# Reworking a Nanobody Interface Against an SgcJ/EcaC Family Protein

The target is an SgcJ/EcaC family oxidoreductase from Alteromonadales, an order of bacteria; the sequence shown may be one domain of a longer protein.

Target sequence: MSQQEVQAKLERWASAFADLTTANICALYDDNASLWGTVSSRKRDSPELIKDYFSQIFTFEDRQVQINSSDIRIFGNVAICNGLYTLHWNKDGKTLTTSARFSIVYRKQNRGWLIVEHHSSAVPTEL

The binder is a nanobody, a single antibody domain that meets its target mainly through three loops, CDR1, CDR2 and CDR3. Both chains are numbered sequentially from their first residue, not by an antibody scheme.

Starting binder sequence: EVQLVESGGGLVQTGGSLRLSCTASGSITDFFEMGWYRQVPGTQYELVAGITYNGNTFYEDSVKGRFTISRDNAKNTLYLQMNSLKPEDTGMYYCAGVPIETGLESWGQGTQVTVSS

Predicted structure:
């Protein structure tokens, strides 16, 4: 149950990345969550900062996320999900892809699992 | 690969002003966020000011009201206008940003700012 619930939340995050507005993706984050986004060097540790990050991302068209791998470990009401995903977007007609490593910490509350920590970093390229 | 080059540093008396410039070798719109950082040798780097892709700005508390970050996309240049300078503003100032395509942060070589009493 908890494993399936957390997997569904990860898939919901991926789906919400492609939405027209930021409402659904932002709603997946706890009010006390923090985010280290793939393309931002600044910690986003408030609802306003997390919304700002996604508002920037959502100016790009054709956004999609492919979850390449995920591993979920349950520790009571806390879950740790980590893996690899590929971010796809379009800037001025140019298709861009970014491979990233992620770790997402969820905490279960009365209404389900919310993200309390999300770290995403680009996979290093050749040196 | 995008290179960032800072200029405009120098020696100035307390209360004075400087304008720093950061020129990108490619398009400045290729960055998701850009910012100015500073360091006194032997200390941590401190974010001074930043500007988002949409043009929203943010500032470290000690510089709010005195510093203004801006950009000119046509000139591929990021600016930091520094007014009412204080000795504690002394340090090496770096322009940095994260290219959207790579997600790997780029830094300039820095420009020295020295504020005398």
């Amino acid at each position: 149950m908890s494993q399936q619930e957390v997997q569904a939340k990860l898939e919901r995050w991926a789906s919400a990345f492609a939405d027209l507005t930021t409402a659904n993706i932002c709603a997946l984050y706890d009010d006390n969550a923090s985010l280290w986004g793939t393309v931002s060097s600044r910690k986003r540790d408030s609802p306003e900062l997390i919304k700002d990050y996604f508002s920037q991302i959502f100016t790009f068209e054709d956004r999609q996320v492919q979850i390449n791998s995920s591993d979920i470990r349950i520790f009571g009401n806390v879950a740790i999900c980590n893996g690899l995903y590929t971010l796809h977007w379009n800037k001025d007609g140019k298709t861009l892809t970014t491979s990233a490593r992620f770790s997402i910490v969820y905490r279960k509350q009365n209404r389900g699992w919310l993200i309390v920590e999300h770290h995403s970093s680009a996979v290093p390229t050749e040196l | 690969e995008v290179q960032l080059v800072e200029s405009g540093g120098g020696l100035v008396q307390t209360g004075g002003s400087l304008r720093l410039s950061c020129t990108a070798s490619g398009s400045i719109t290729d960055f998701f966020e850009m910012g100015w950082y500073r360091q006194v040798p032997g200390t941590q780097y401190e974010l001074v000011a930043g500007i988002t892709y949409n043009g929203n700005t943010f500032y470290e508390d000690s510089v709010k009201g005195r510093f203004t970050i801006s950009r000119d996309n046509a000139k591929n240049t990021l600016y930091l206008q520094m007014n009412s300078l204080k000795p504690e503003d002394t340090g090496m100032y770096y322009c940095a940003g994260v290219p959207i395509e790579t997600g790997l942060e780029s830094w300039g070589q820095g420009t020295q700012v020295t504020v005398s009493s």

The site on the target combines three surfaces. A loop supplies V39, S40, S41, R42 and R44, a helix supplies D52, Y53 and Q56, and neighboring strands supply W89, K91 and L96. It is therefore a mixed surface, with positive charge at R42, R44 and K91, an acidic spot at D52, and greasy or aromatic patches between them.

In the starting design, CDR1 places D30 against target K91, F32 over V39, Y53 and Q56, and E33 against S40 and R44. CDR2 covers the helix and R42, while CDR3 reaches the strands. This design is the first reference, and each step is compared with the best design so far. Structures and outcomes alike are computed; no experiment has tested any of these effects.

## 1. N56D

Binder N56, in CDR2, hydrogen-bonds to target D52. The mutation swaps its neutral amide for a carboxylate of similar size.

Probably, N56D leaves the binder binding the target about as tightly as before. The reference stays unchanged. In the model, D56 loses the hydrogen bond and sits near D52, an acid beside an acid. That would normally suggest a cost, and the contacts do not explain why none is predicted.

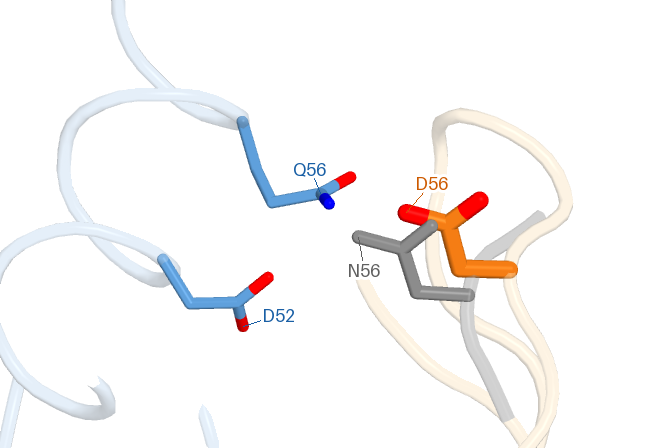
Close-up of N56D with target residues D52 and Q56; the old side chain is gray, the new one orange and the target's residues blue. In every panel, a dashed line is a polar contact in that particular model; the discussion ignores those that don't recur across predictions.

## 2. E33N, T52S and F58L

Three mutations arrive together. In CDR1, E33 hydrogen-bonds to target S40 and forms a salt bridge with R44. In CDR2, T52 hydrogen-bonds to Q56, and F58 lies against R42. The replacements are a neutral amide, a smaller hydroxyl residue and an aliphatic side chain.

The combination probably impairs binding severely, so none of it is carried forward. The model finds no reliable placement for the variant, which leaves no new contacts to read. Losing the negative charge opposite R44 may contribute, but the three effects cannot be separated here.

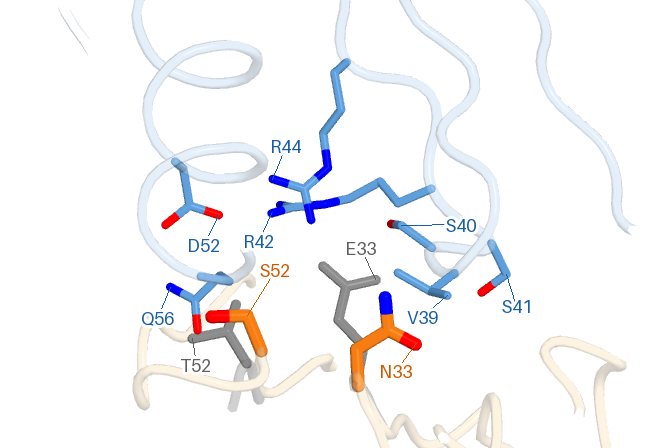
Close-up of E33N and T52S, laid onto the earlier design's pose, with target residues including S40, R42, R44 and Q56.

## 3. V98L

V98, in CDR3, makes a small hydrophobic contact with target V39. Leucine keeps the greasy character and adds bulk.

Against the target, the V98L variant is predicted to perform worse than the reference, which keeps its valine. The modelled pose is too uncertain to show where L98 goes. The extra size may fit poorly beside V39, but no contact confirms this.

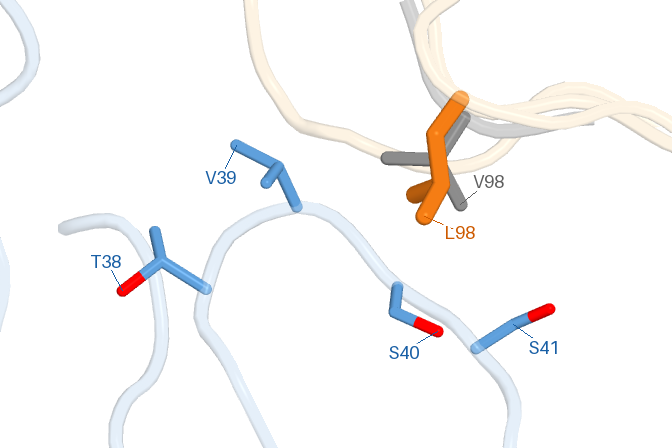
Close-up of V98L with target residues T38, V39, S40 and S41.

## 4. E33G

This step returns to CDR1 residue E33, with its hydrogen bond to target S40 and salt bridge to R44. Glycine removes the side chain entirely, and nothing else changes.

Here is the call for E33G: predicted binding is far down. E33 stays in the reference. No dependable pose emerges for the variant. The likely reason is that glycine has no charge to pair with R44 and no side chain to reach S40.

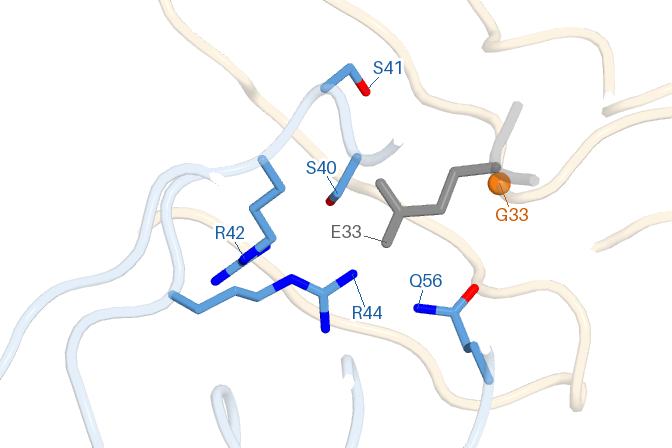
Close-up of E33G with target residues S40, S41, R42, R44 and Q56.

## 5. E33A

The same glutamate is now replaced by alanine, which keeps a single methyl group. The contacts at stake are again those with target S40 and R44.

Probably, E33A leaves the binder binding the target much less tightly, and the reference does not move. Once more the model cannot place the variant with confidence. Alanine, like glycine, offers R44 no negative charge, which is the simplest explanation for both results.

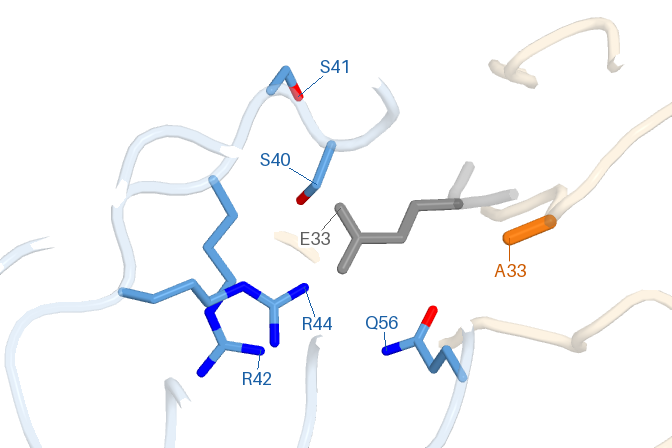
Close-up of E33A with target residues S40, S41, R42, R44 and Q56.

## 6. E101R

E101, in CDR3, forms a salt bridge with target K94 and lies against L96. Arginine reverses its charge.

E101R probably impairs binding, and E101 is retained. The new R101 comes only loosely near L96, T97 and T98, and the salt bridge is gone. Nearby, binder I100 also loses its contact with K91. A positive side chain is a poor match for a patch containing the lysines K91 and K94, which plausibly accounts for the loss.

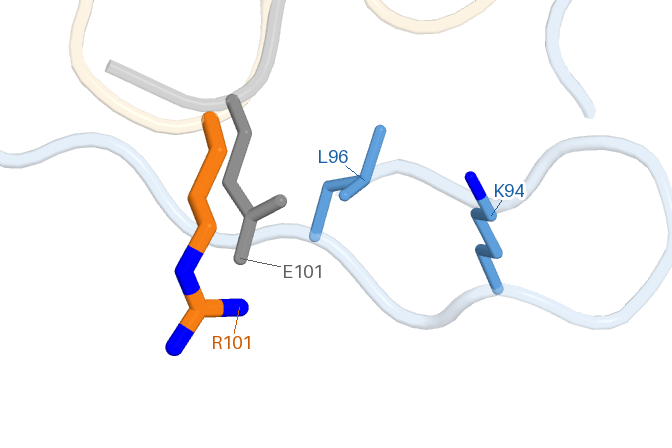
Close-up of E101R with target residues K94 and L96.

## 7. F32I, E33I and G103Q

Two CDR1 residues and one CDR3 residue change together. F32 packs against target V39, S40, Y53, Q56 and I57. E33 holds S40 and R44. G103 makes only slight contact with T38, V39 and A122. Isoleucine replaces the first two, and glutamine the third.

Against the target, this triple variant is predicted to perform far worse than the reference, which stays as it is. No trustworthy pose is available. The loss of charge at position 33 fits the result of E33G and E33A, but the shares of F32I and G103Q remain unknown.

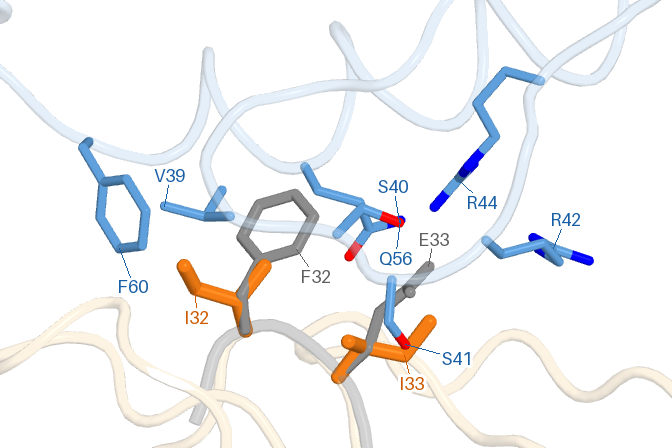
Close-up of F32I and E33I, laid onto the earlier design's pose, with target residues including V39, S40, R44 and Q56.

## 8. F58E, G103A and E105R

F58, in CDR2, rests against target R42. In CDR3, G103 has only slight contacts, and E105 hydrogen-bonds to S41. The mutations put an acid at 58, a methyl group at 103 and a positive charge at 105.

Here is the call for F58E, G103A and E105R together: predicted binding is up. All three are carried forward in a new reference. E58 still packs against R42 and now forms a salt bridge with it, while R105 keeps the hydrogen bond to S41. The whole pose also shifts, bringing backbone hydrogen bonds from T29 and F31 to Q56. Opposite charges at E58 and R42 may help, but no single mutation can take the credit.

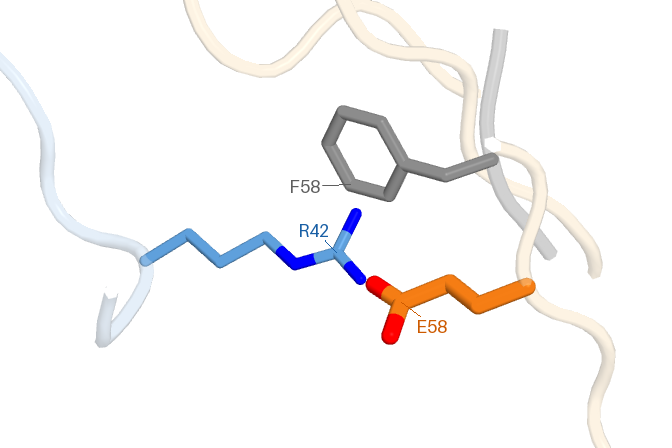
Close-up of F58E with target residue R42.

## 9. E33D

In the new reference, E33 hydrogen-bonds to target S40, packs against S40 and R42, and pairs with R44. Aspartate keeps the negative charge on a side chain one carbon shorter.

Probably, E33D leaves the binder binding the target much more tightly, and D33 enters the reference. It keeps the bond to S40 and the salt bridge to R44, and its side chain adds hydrogen bonds to the backbone of S41 and R42. The shorter acid seems to suit this loop better while preserving the charge.

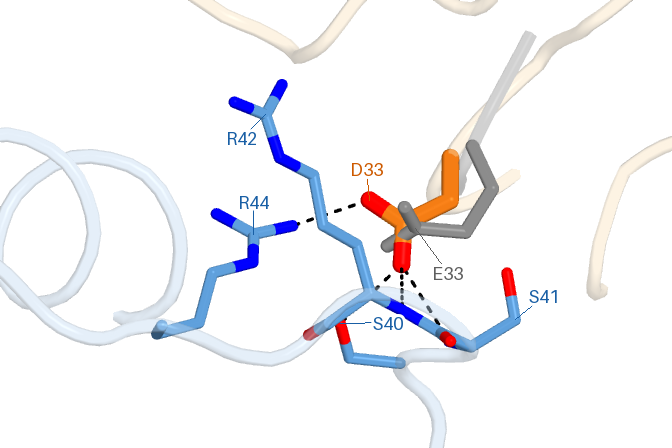
Close-up of E33D with target residues S40, S41, R42 and R44.

## 10. D33N

D33 now engages target S40, the backbone of S41 and R42, and the charged side chain of R44. Asparagine is nearly the same size but neutral, so this mutation tests charge almost alone.

D33N probably impairs binding severely, and D33 stays. The model offers no settled pose. Because shape barely changes, the missing negative charge opposite R44 is the most natural explanation.

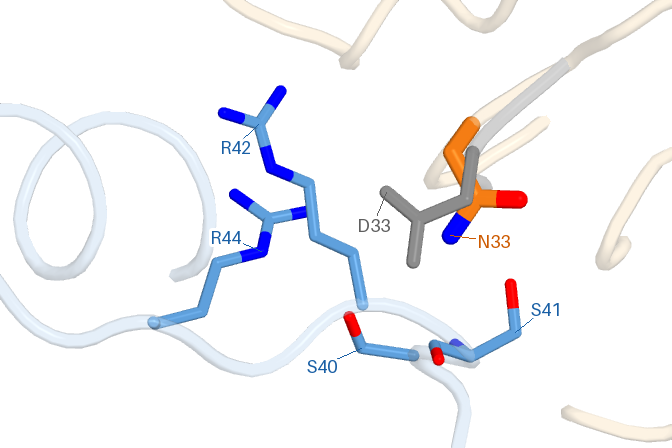
Close-up of D33N, laid onto the earlier design's pose, with target residues S40, S41, R42 and R44.

## 11. F32L, Y53M and V98F

F32 packs against target V39, Y53, Q56 and I57. Binder Y53, in CDR2, packs against S55, Q56 and T59, and its backbone hydrogen-bonds to D52. V98 touches V39. Leucine, methionine and phenylalanine replace them.

Against the target, this triple variant is predicted to perform far worse than the reference, and all three changes are dropped. L32 keeps only V39 and Q56, M53 keeps only Q56, and F98 finds no lasting partner. Reduced packing is a reasonable explanation, though the three contributions stay entangled.

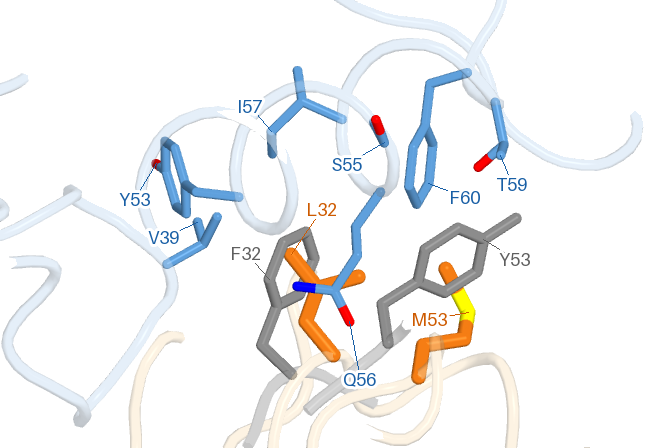
Close-up of F32L and Y53M with target residues including V39, Y53, Q56 and T59.

## 12. F32A

F32 is changed alone, to alanine. The large aromatic ring covers target V39, Y53, Q56 and I57; the replacement is a single methyl group.

Here is the call for F32A: predicted binding is up, and A32 joins the reference. The side chain gives up most of its packing and keeps only Y53, but the backbone of A32 now hydrogen-bonds to R44 and Q56. The backbone of D30 also gains a bond to Q56. A smaller residue may let the loop sit closer to the target.

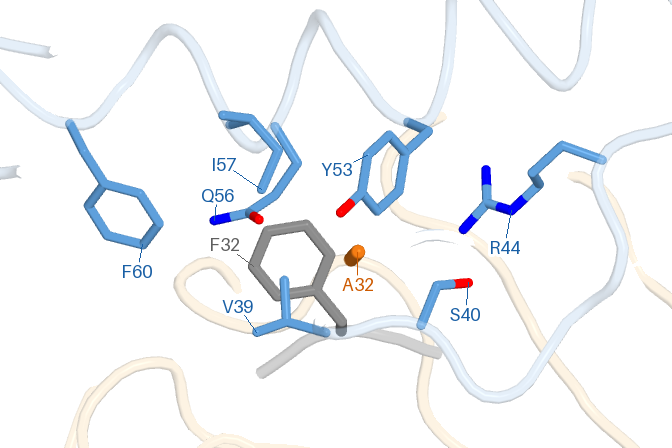
Close-up of F32A with target residues including V39, R44, Y53 and Q56.

## 13. D30Y

D30, in CDR1, forms a salt bridge with target K91 and packs against it, although D92, another acid, lies close by. Its backbone hydrogen-bonds to Q56. Tyrosine is larger, aromatic and neutral.

Probably, D30Y leaves the binder binding the target much less tightly, so D30 remains. Y30 keeps the backbone bond and the packing on K91, and gains a hydrogen bond to D92. It cannot replace the salt bridge, and E101 loses its own salt bridge to K91 as well. The lost charge pairing probably outweighs the gains.

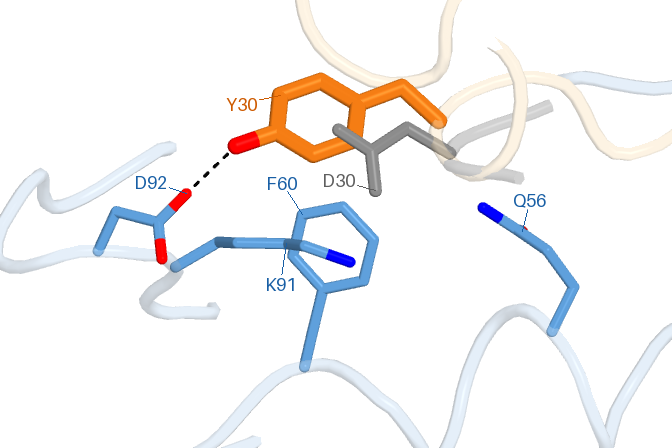
Close-up of D30Y with target residues Q56, F60, K91 and D92.

## 14. D30S, E101S and R105K

Two acids and one base change together. D30 and E101 both form salt bridges with target K91, and E101 also packs against L96. R105 lies loosely beside S41. Serine replaces both acids, and lysine replaces the arginine.

The combination probably impairs binding severely, and the reference is kept. S30 only grazes Q56, S101 retains L96, and K105 sits much as R105 did. Removing both negative partners of K91 is the likeliest cause, but the variant does not isolate either one.

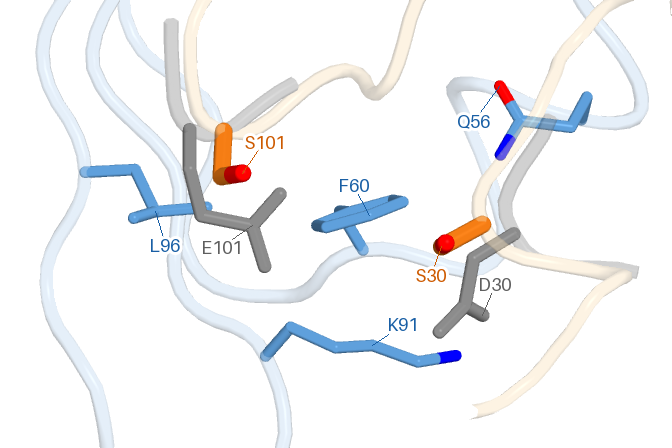
Close-up of D30S and E101S with target residues Q56, F60, K91 and L96.

## 15. R105W

R105, in CDR3, makes only a light contact with target S41. Tryptophan trades its positive charge for a broad aromatic surface.

Against the target, the R105W variant is predicted to perform worse than the reference, so R105 stays. W105 does pack against S41, but elsewhere D30 loses its packing on K91 and E101 its salt bridge there. A large aromatic group gains little from a small polar serine, which may be why the new contact does not compensate.

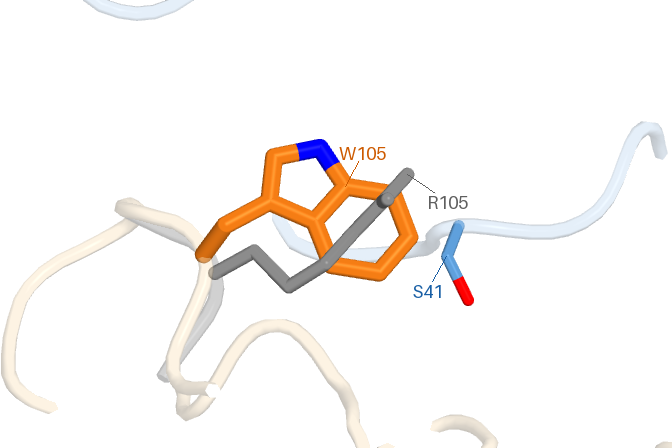
Close-up of R105W with target residue S41.

## 16. D30T

D30 changes alone again, this time to threonine, which is small, polar and neutral. The salt bridge and packing with target K91 are at stake, along with the backbone bond to Q56.

Here is the call for D30T: predicted binding is far down, and D30 is retained. T30 keeps the backbone bond but loses K91, and E101 loses its salt bridge to the same lysine. As with tyrosine, the absence of a negative charge is the simplest explanation.

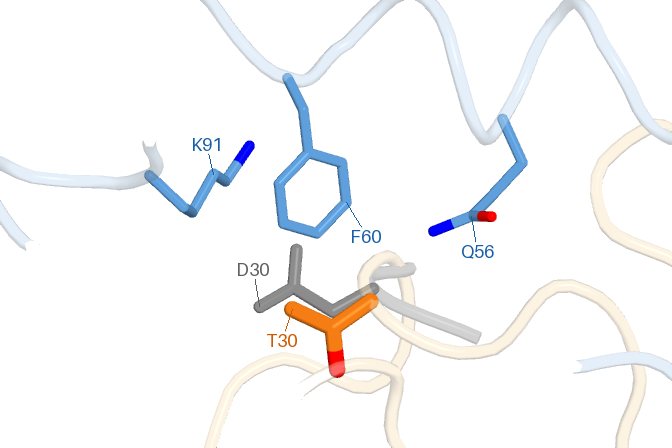
Close-up of D30T with target residues Q56, F60 and K91.

## 17. Y53R, N54D and E101T

Binder Y53 packs against target S55 and Q56. N54 packs against D52, and the backbones of both binder residues hydrogen-bond to D52. E101 pairs with K91 and touches L96. The replacements are arginine, aspartate and threonine.

Probably, this triple variant leaves the binder binding the target much less tightly, and none of it is kept. R53 gains a hydrogen bond to Q56, D54 brings a negative charge close to D52, and T101 packs on F60 and L96 without a salt bridge. Unfavorable charge at 54 and lost pairing at 101 may both matter, but they cannot be told apart.

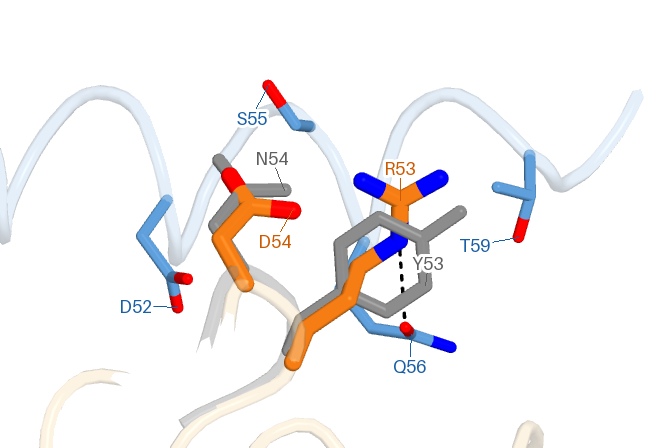
Close-up of Y53R and N54D with target residues D52, S55, Q56 and T59.

## The final design

The best design overall is the reference set by F32A. It carries F32A, E33D, F58E, G103A and E105R, and is predicted to bind far more tightly than the start.

Final binder sequence: EVQLVESGGGLVQTGGSLRLSCTASGSITDFADMGWYRQVPGTQYELVAGITYNGNTEYEDSVKGRFTISRDNAKNTLYLQMNSLKPEDTGMYYCAGVPIETALRSWGQGTQVTVSS

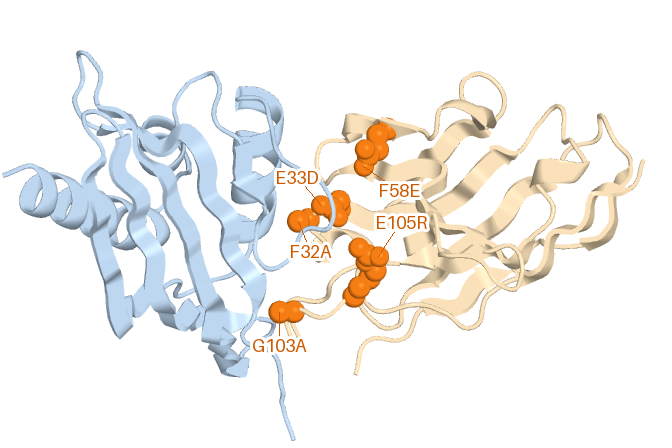
The whole final complex, with the target pale blue, the binder pale orange and the side chains that differ from the start shown as orange spheres.

## What this target wants from a binder

The predictions favor acids placed against the target's positive residues. Position 33 is the clearest case: aspartate is best, glutamate is workable, and neutral replacements fail whether small or similar in size. Position 30 also calls for aspartate facing K91, since tyrosine and threonine each fail alone. At 101, glutamate is favored and arginine is worse; serine and threonine were tried only in combinations. Glutamate at 58 suits R42, though its benefit was never isolated.

Size matters too. Alanine is favored over phenylalanine at 32, where the backbone gains hydrogen bonds; isoleucine and leucine there remain unresolved. Valine at 98 is preferred to leucine beside V39. At 105, arginine is favored over tryptophan.

Near D52, the evidence is softer. Asparagine serves at 54, and an added acid there appears only in a failed combination, while at 56 aspartate does about as well as asparagine. The main things to avoid are neutral residues at 30 and 33, positive charge at 101, and extra bulk at 98.